# A nanobody against a GntR-type helix-turn-helix protein

The target is an HTH gntR-type domain-containing protein from Streptomyces hundungensis, and the sequence used here may be just one domain of it.

Target sequence: MTPVTKRVRQRIVRGVWPAGTRLFLAPTARDLGLPMRDVKEAFIVLSREGLLTPARSSDAFRSWVVAVRDRAPAP

Starting nanobody (VHH): QVQLVESGGGPVEAGGSLRLSCAASGRTSSISIMAWFRQAPGKEREFLSVLRWSSGSASIADSVKGRFTMSRDPAKITVYLQMNGLKPEDTAVYYCAADYLIPRKGSYNEEYYDDWGQGTQVTVSS

In silico complex, binder last:
Amino acid sequence: MTPVTKRVRQRIVRGVWPAGTRLFLAPTARDLGLPMRDVKEAFIVLSREGLLTPARSSDAFRSWVVAVRDRAPAP
Amino acid sequence: QVQLVESGGGPVEAGGSLRLSCAASGRTSSISIMAWFRQAPGKEREFLSVLRWSSGSASIADSVKGRFTMSRDPAKITVYLQMNGLKPEDTAVYYCAADYLIPRKGSYNEEYYDDWGQGTQVTVSS
Repeated sequence: MTPVTKRVRQRIVRGVWPAGTRLFLAPTARDLGLPMRDVKEAFIVLSREGLLTPARSSDAFRSWVVAVRDRAPAP
Repeated sequence: QVQLVESGGGPVEAGGSLRLSCAASGRTSSISIMAWFRQAPGKEREFLSVLRWSSGSASIADSVKGRFTMSRDPAKITVYLQMNGLKPEDTAVYYCAADYLIPRKGSYNEEYYDDWGQGTQVTVSS
């Protein structure tokens, strides 16, 4: 796991971005002070892990949504 | 941001050749990389090649190296996939993709690319 991916993961896990938060590449990279290409790769890795869900809206801007976690009794 | 249209697919006999084209339109000045993928029925999308737009330099996947070549026409904002020595195993839908960032890694990863064409069918008969 790259250092950038670890930093993005930690923000999700610690609740800095709560479930349902929509993240866009350029603003997120700017806020983190990280290159967009590294943040994009992190979003892709975390999507594979289920922490983010890729979203395509009708407005053509690609985004990633922090996954809604249900802590119901099921494992 | 861009629209991509593939063409040049069709039926071809084994051992034959095809040249696929992908024309880009829209906000094409922002394109940094363009790539070819393919998907055979019931299989995952497979990376074939990627080209850096600024230099025209291309990388080809090992599975097709020596048979496939990627190139571009910068005046037409078009990339090509020259396919030689075609085999029935090359039967697939071939897709063009584009992205606006030059990756440090992951250019072989279909999930990296923002824009995709609808695909063109290549069918290789024996």

The site is mostly helical, including the target's M36, R37, D38, K40, E41, I44, V45 and R48, with R62 in a loop. The nanobody meets it through CDR3, where every substitution below lies. Numbering runs sequentially along each chain and follows no antibody scheme.

All structures and outcomes here come from computation, and none reflects a measured affinity. Each mutant is made from the baseline, the best design so far, and compared with it.

## CDR3 across the charged face

The binder's R104 lies against the target's R37 and D38, forming a salt bridge with D38. Its E111 rests on the target's I44, pairs with R48 and makes a backbone hydrogen bond to R62. What does R104->T + E111->Q do?

Result: Predicted binding is reduced, and the baseline stays. The model finds no reliable pose for the mutant. Removing two charges that form salt bridges is a plausible cause, but their shares cannot be separated.

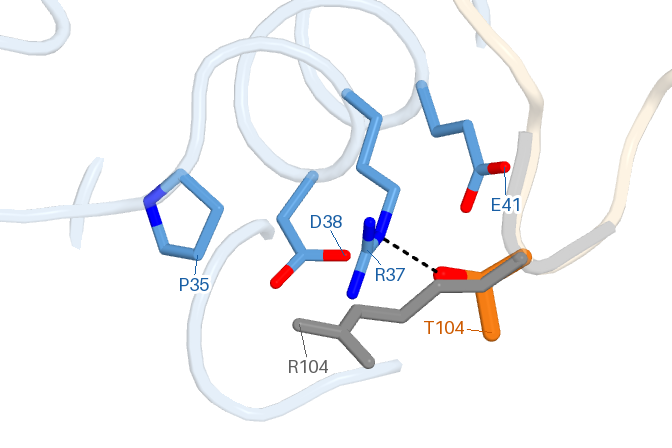
R104->T is shown near the target's P35, R37, D38 and E41, with the old side chain gray, the new one orange and target residues blue. These views use one predicted model apiece and draw its polar contacts as dashes; a bond that most other predictions lack is treated as absent in the text.

The binder's Y112 packs against the target's K40 and I44, and its backbone hydrogen-bonds to K40. How does Y112->I fare?

Result: The mutant scores far below the baseline and is dropped. Its placement on the target is uncertain. Isoleucine is hydrophobic but short and branched, and probably cannot cover the surface that a flat ring does.

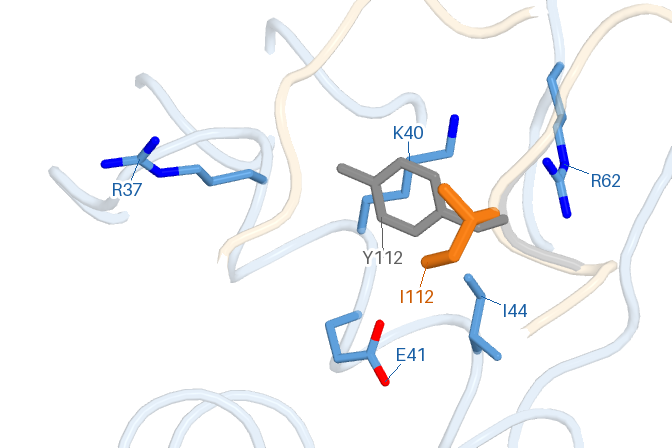
Y112->I is laid onto the earlier design's pose, beside the target's R37, K40, E41, I44 and R62.

The binder's I102 makes a backbone hydrogen bond to the target's R37, while its K105 only grazes E41. What follows from I102->D + K105->Q?

Result: Predicted binding is improved, and both substitutions enter the baseline. D102 has little contact with R37, but Q105 makes a backbone hydrogen bond to E41, and the binder's Y112 gains one to R62. The loop may settle better, and a less positive CDR3 may suit this arginine-rich site. Neither substitution can be credited alone.

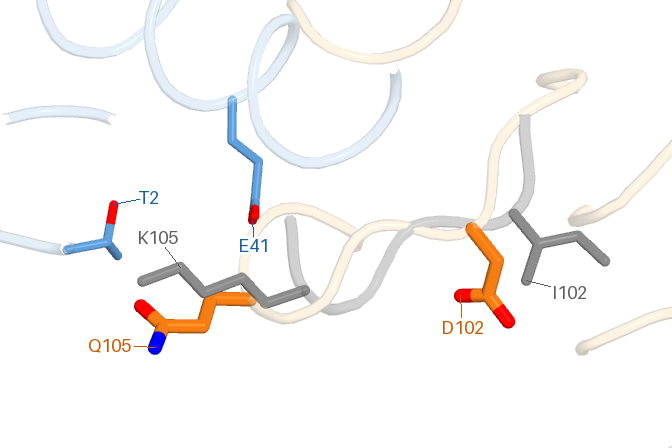
K105->Q + I102->D is shown with the target's T2 and E41.

In this baseline, the binder's Y112 packs on the target's K40, E41 and I44. It hydrogen-bonds to the backbone of R37 and, through its own backbone, to K40 and R62. The binder's D114 forms salt bridges with K40 and R62. What is the effect of Y112->F + D114->E?

Result: The pair is computed to be strongly unfavorable and is not kept. E114 retains both salt bridges and F112 retains the packing, but the bonds from position 112 to R37 and R62 disappear. Phenylalanine lacks the hydroxyl that presumably reaches R37, though the longer acid may also contribute.

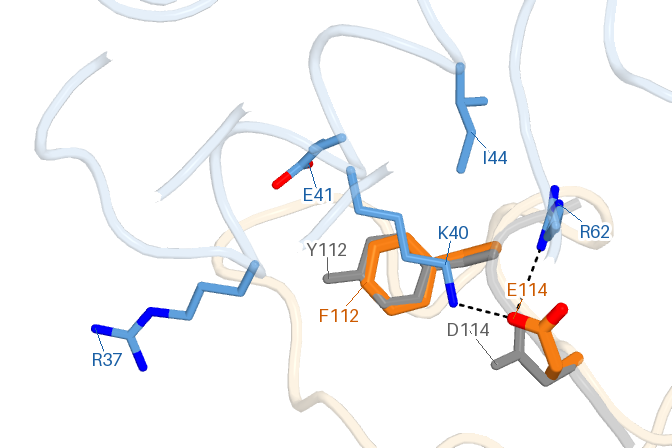
Y112->F + D114->E is shown among the target's R37, K40, E41, I44 and R62.

The binder's P103 sits against the target's E41. What happens with P103->M?

Result: By the model, this mutant is much less likely to bind, so proline stays. No dependable pose emerges. Proline restricts the backbone, and it may hold CDR3 in a shape that flexible methionine cannot maintain.

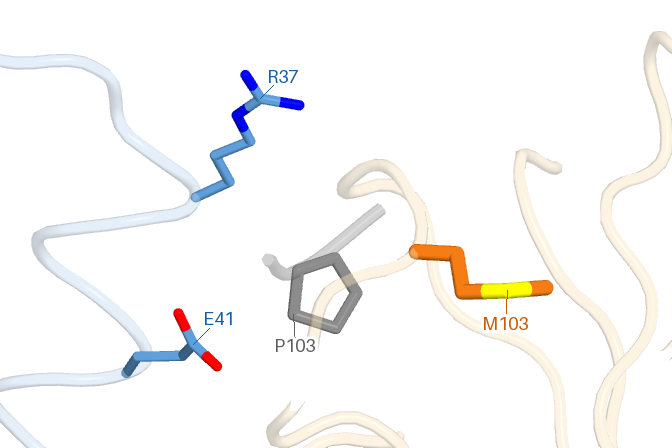
P103->M is overlaid on the earlier design's pose, near the target's R37 and E41.

## Around the target's I44 and R48

The binder's N109 forms a hydrogen bond with the target's R48. How does N109->M compare?

Result: Predicted affinity is higher, and M109 joins D102 and Q105 in the baseline. Methionine gives up the hydrogen bond and packs against I44, V45 and R48, while the binder's Y112 loses its backbone bond to R62. I44, V45 and the aliphatic stem of R48 offer a nonpolar patch, and covering it appears to be worth more than those polar contacts.

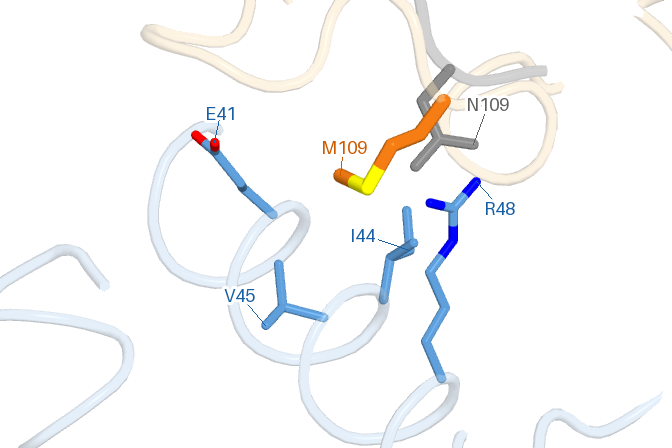
N109->M is shown beside the target's E41, I44, V45 and R48.

The binder's E111 still touches the target's I44, R48 and R62. Next to it, Y112 packs on K40, E41 and I44 and hydrogen-bonds to R37 and K40. What does E111->D + Y112->F bring?

Result: Predicted binding is sharply reduced, and neither substitution is retained. D111 keeps the glutamate's contacts, but F112 loses both the bond to the R37 backbone and the packing on I44. The missing hydroxyl, the shorter acid or both could be responsible.

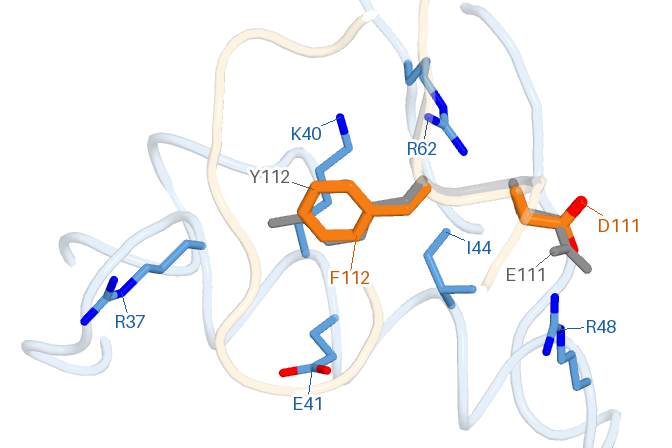
E111->D + Y112->F is shown with the target's R37, K40, E41, I44, R48 and R62.

What about E111->D alone, shortening the binder side chain that rests on the target's I44 and pairs with R48?

Result: This mutant also falls far below the baseline, which keeps E111. Aspartate makes the same contacts, yet the binder's Y112 comes off I44 while gaining a backbone bond to R62. A shorter acid may have to shift the loop to reach R48. This substitution is enough for a large loss, so the preceding mutant says little about phenylalanine itself.

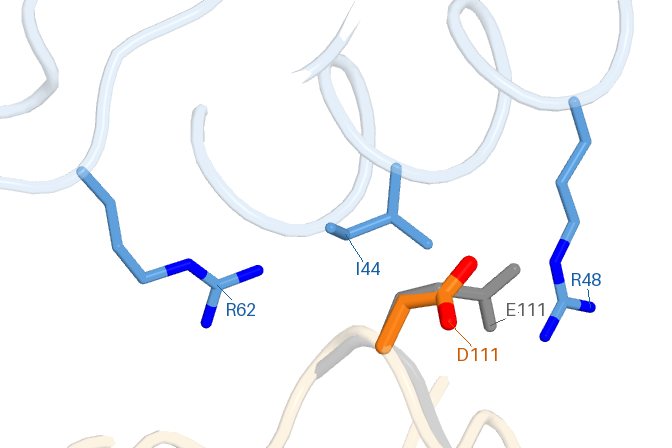
E111->D is shown next to the target's I44, R48 and R62.

## Around the target's M36, R37 and D38

The binder's R104 packs on the target's R37 and D38. It pairs with D38 but also brings its positive charge close to that of R37. How does R104->G fare?

Result: Predicted affinity is much lower, and arginine stays. G104 makes no lasting contact with the target, and the binder's G106 loses its backbone hydrogen bond to E41. Any relief from repulsion seems outweighed by the lost salt bridge and packing, and glycine may also loosen the loop.

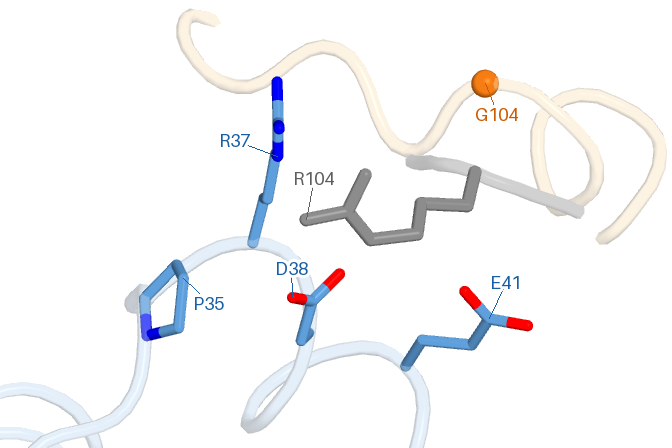
R104->G is shown near the target's P35, R37, D38 and E41.

The binder's L101 packs against the target's M36 and R37. What comes of changing it to its isomer, L101->I?

Result: The substitution is computed to be highly unfavorable and is discarded. I101 touches the same residues, and the binder's Y112 gains a backbone bond to R62. However, Y112 loses its bond to R37, R104 no longer packs on D38, and M109 leaves V45. Branching next to the backbone may displace the loop enough to disturb distant contacts.

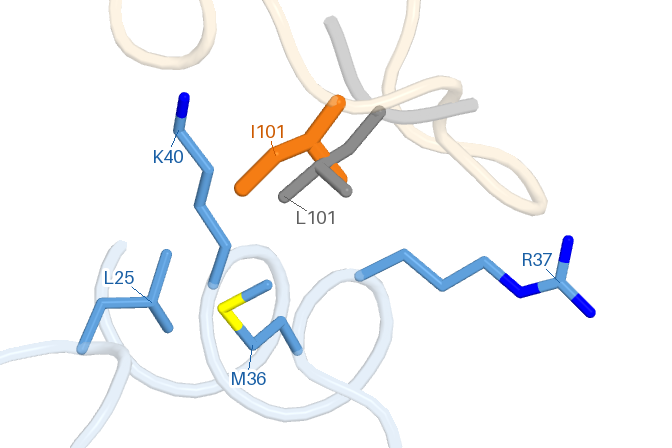
L101->I is shown with the target's L25, M36, R37 and K40.

The binder's D102 only brushes the target's R37, whereas R104 packs on R37 and pairs with D38. What do two aromatic residues, D102->W + R104->Y, do here?

Result: The model rates this mutant far less likely to bind, and the baseline stands. W102 adds almost no contact. Y104 makes a backbone hydrogen bond to E41 but loses arginine's contacts with R37 and D38. Elsewhere, the binder's M109 loses V45 and Y112 loses its bond to R37. The rings seem to offer little in place of the charges, though the cost cannot be assigned to either one.

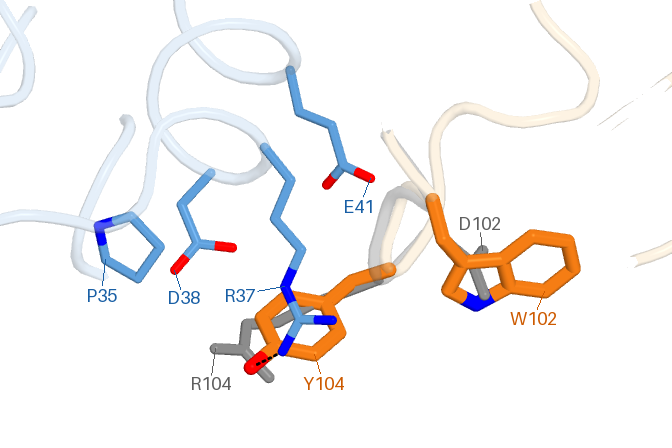
R104->Y + D102->W is shown with the target's P35, R37, D38 and E41.

## The R62 and R37 sides of the interface

The binder's D114 forms salt bridges with the target's K40 and R62. What is the effect of D114->N, an amide of similar size?

Result: Predicted binding is reduced, so D114 remains. Asparagine keeps only a hydrogen bond to R62. The binder's R104 also stops packing on R37 and gains a backbone bond to E41. A neutral amide is probably a poorer partner than a carboxylate for two positive side chains.

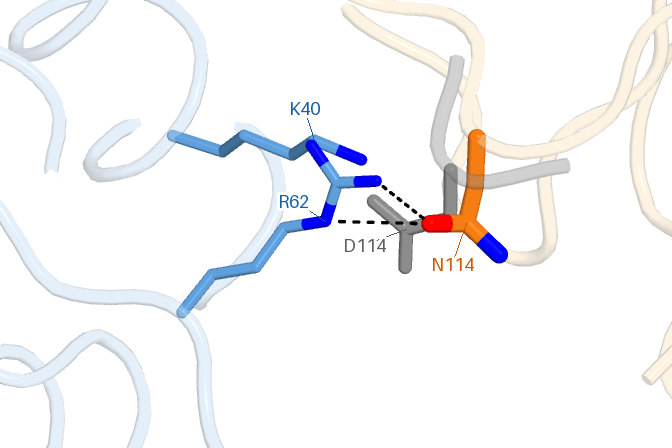
D114->N is shown beside the target's K40 and R62.

How does L101->V fare, putting a smaller side chain where the binder's leucine meets the target's M36 and R37?

Result: It scores far below the baseline and is set aside. Valine still packs on both residues, and the binder gains backbone bonds from R104 to E41 and from Y112 to R62. As with isoleucine, though, M109 leaves V45 and Y112 loses its bond to R37. Both replacements branch at the beta carbon, which suggests that leucine's shape matters as well as its hydrophobicity.

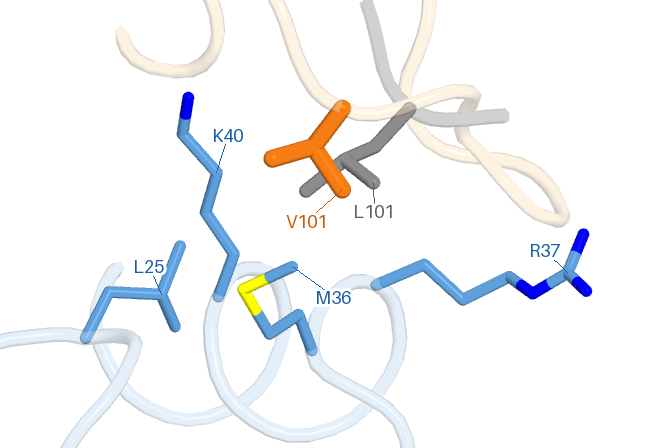
L101->V is shown among the target's L25, M36, R37 and K40.

The binder's Y113 makes only glancing contact with the target's R62. What happens with Y113->N?

Result: Predicted affinity drops steeply, and tyrosine is kept. The model cannot place the mutant with confidence. Contacts with the target do not explain this, but the ring may support the fold of CDR3 within the nanobody.

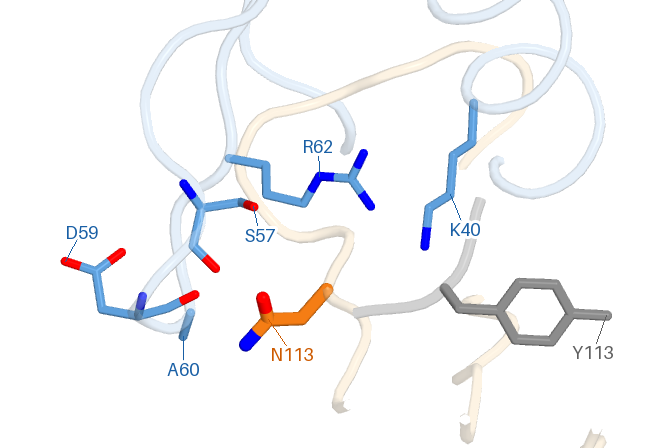
Y113->N is placed on the earlier design's pose, near the target's K40, S57, D59, A60 and R62.

What does D114->E do by itself, lengthening the binder's acid that pairs with the target's K40 and R62?

Result: The substitution is computed to be unfavorable and is not carried forward. E114 holds no stable contact with the target, and the binder's R104 loses its packing on R37. Glutamate does keep both salt bridges in the earlier double mutant, so it can reach these partners, but perhaps less reliably than aspartate. With the asparagine result, this suggests that both charge and length matter.

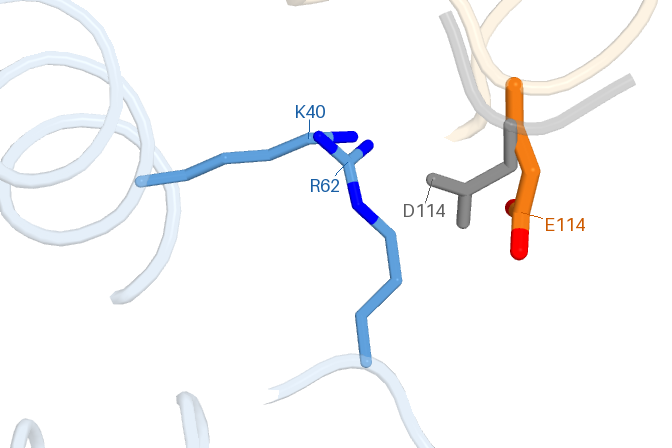
D114->E is shown next to the target's K40 and R62.

The binder's D102 has only marginal contact with the target's R37. What follows from reversing its charge with D102->R?

Result: Predicted binding is greatly reduced, and D102 stays. Arginine hardly touches R37 either, so direct contacts do not account for the loss. Longer-range repulsion from the positive site, or a change in the loop's preferred shape, could be involved.

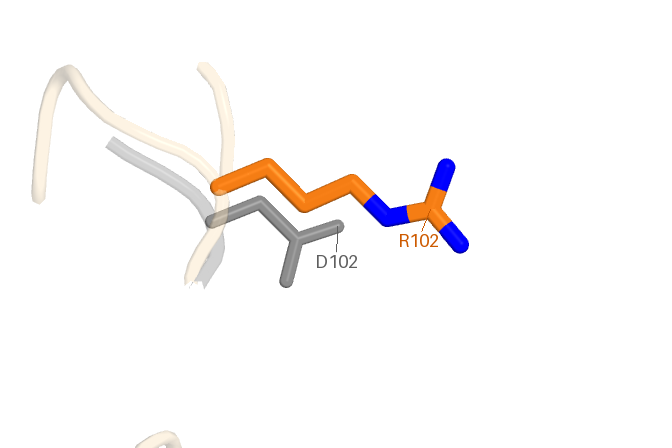
D102->R is shown with no target residue close enough to be drawn.

The binder's R104 lies between an opposite charge, the target's D38, and a like charge, R37. How does R104->E compare?

Result: Predicted affinity is lower, and the baseline is unchanged. Glutamate forms no salt bridge with R37 and merely skims E41, perhaps because the target's nearby acids repel it. It costs less than glycine does, so losing the D38 salt bridge is probably only part of glycine's penalty.

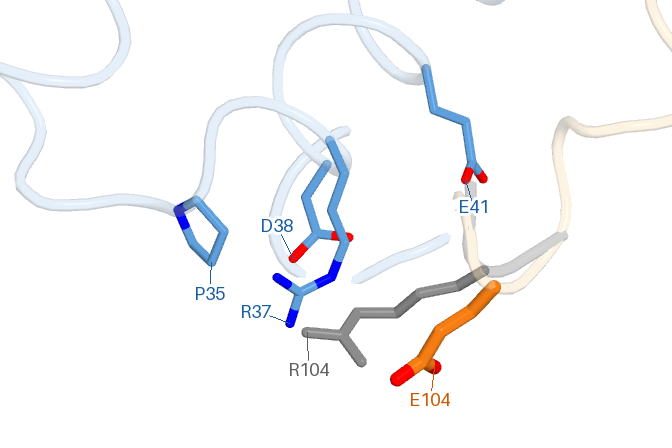
R104->E is shown near the target's P35, R37, D38 and E41.

## The resulting design and its interface

The best design carries I102->D + K105->Q + N109->M. It scores far above the starting nanobody, and its interface is predicted with confidence.

Final sequence: QVQLVESGGGPVEAGGSLRLSCAASGRTSSISIMAWFRQAPGKEREFLSVLRWSSGSASIADSVKGRFTMSRDPAKITVYLQMNGLKPEDTAVYYCAADYLDPRQGSYMEEYYDDWGQGTQVTVSS

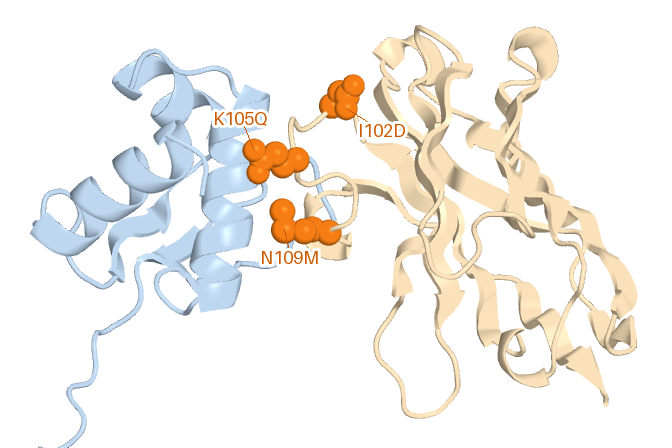
The whole final complex is shown with the target pale blue, the binder pale orange and the side chains that differ from the start as orange spheres.

The predictions favor a CDR3 that combines well-placed charges with close packing along the target's helix. The target's K40 is met by the binder's D99 and D114, with D114 also reaching R62. R48 is best served by a full-length glutamate at binder position 111, and D38 by arginine at 104, despite the nearby R37.

For packing, the model favors methionine at binder position 109 over the target's I44, V45 and R48, and leucine at 101 against M36 and R37. Tyrosine at 112 lies across K40, E41 and I44 and bonds to the R37 backbone. The binder's Q105 and G106 hold E41 through backbone hydrogen bonds, with D102 and Q105 supported as a pair. P103 and Y113 are worth keeping, possibly for the shape of the loop.

The predictions argue against beta-branched residues at binder positions 101 and 112, arginine at 102, glycine or glutamate at 104, and neutralizing the acid at 114. They also disfavor exchanging aspartate and glutamate at 111 or 114, where the charge appears to need a side chain of the matching length.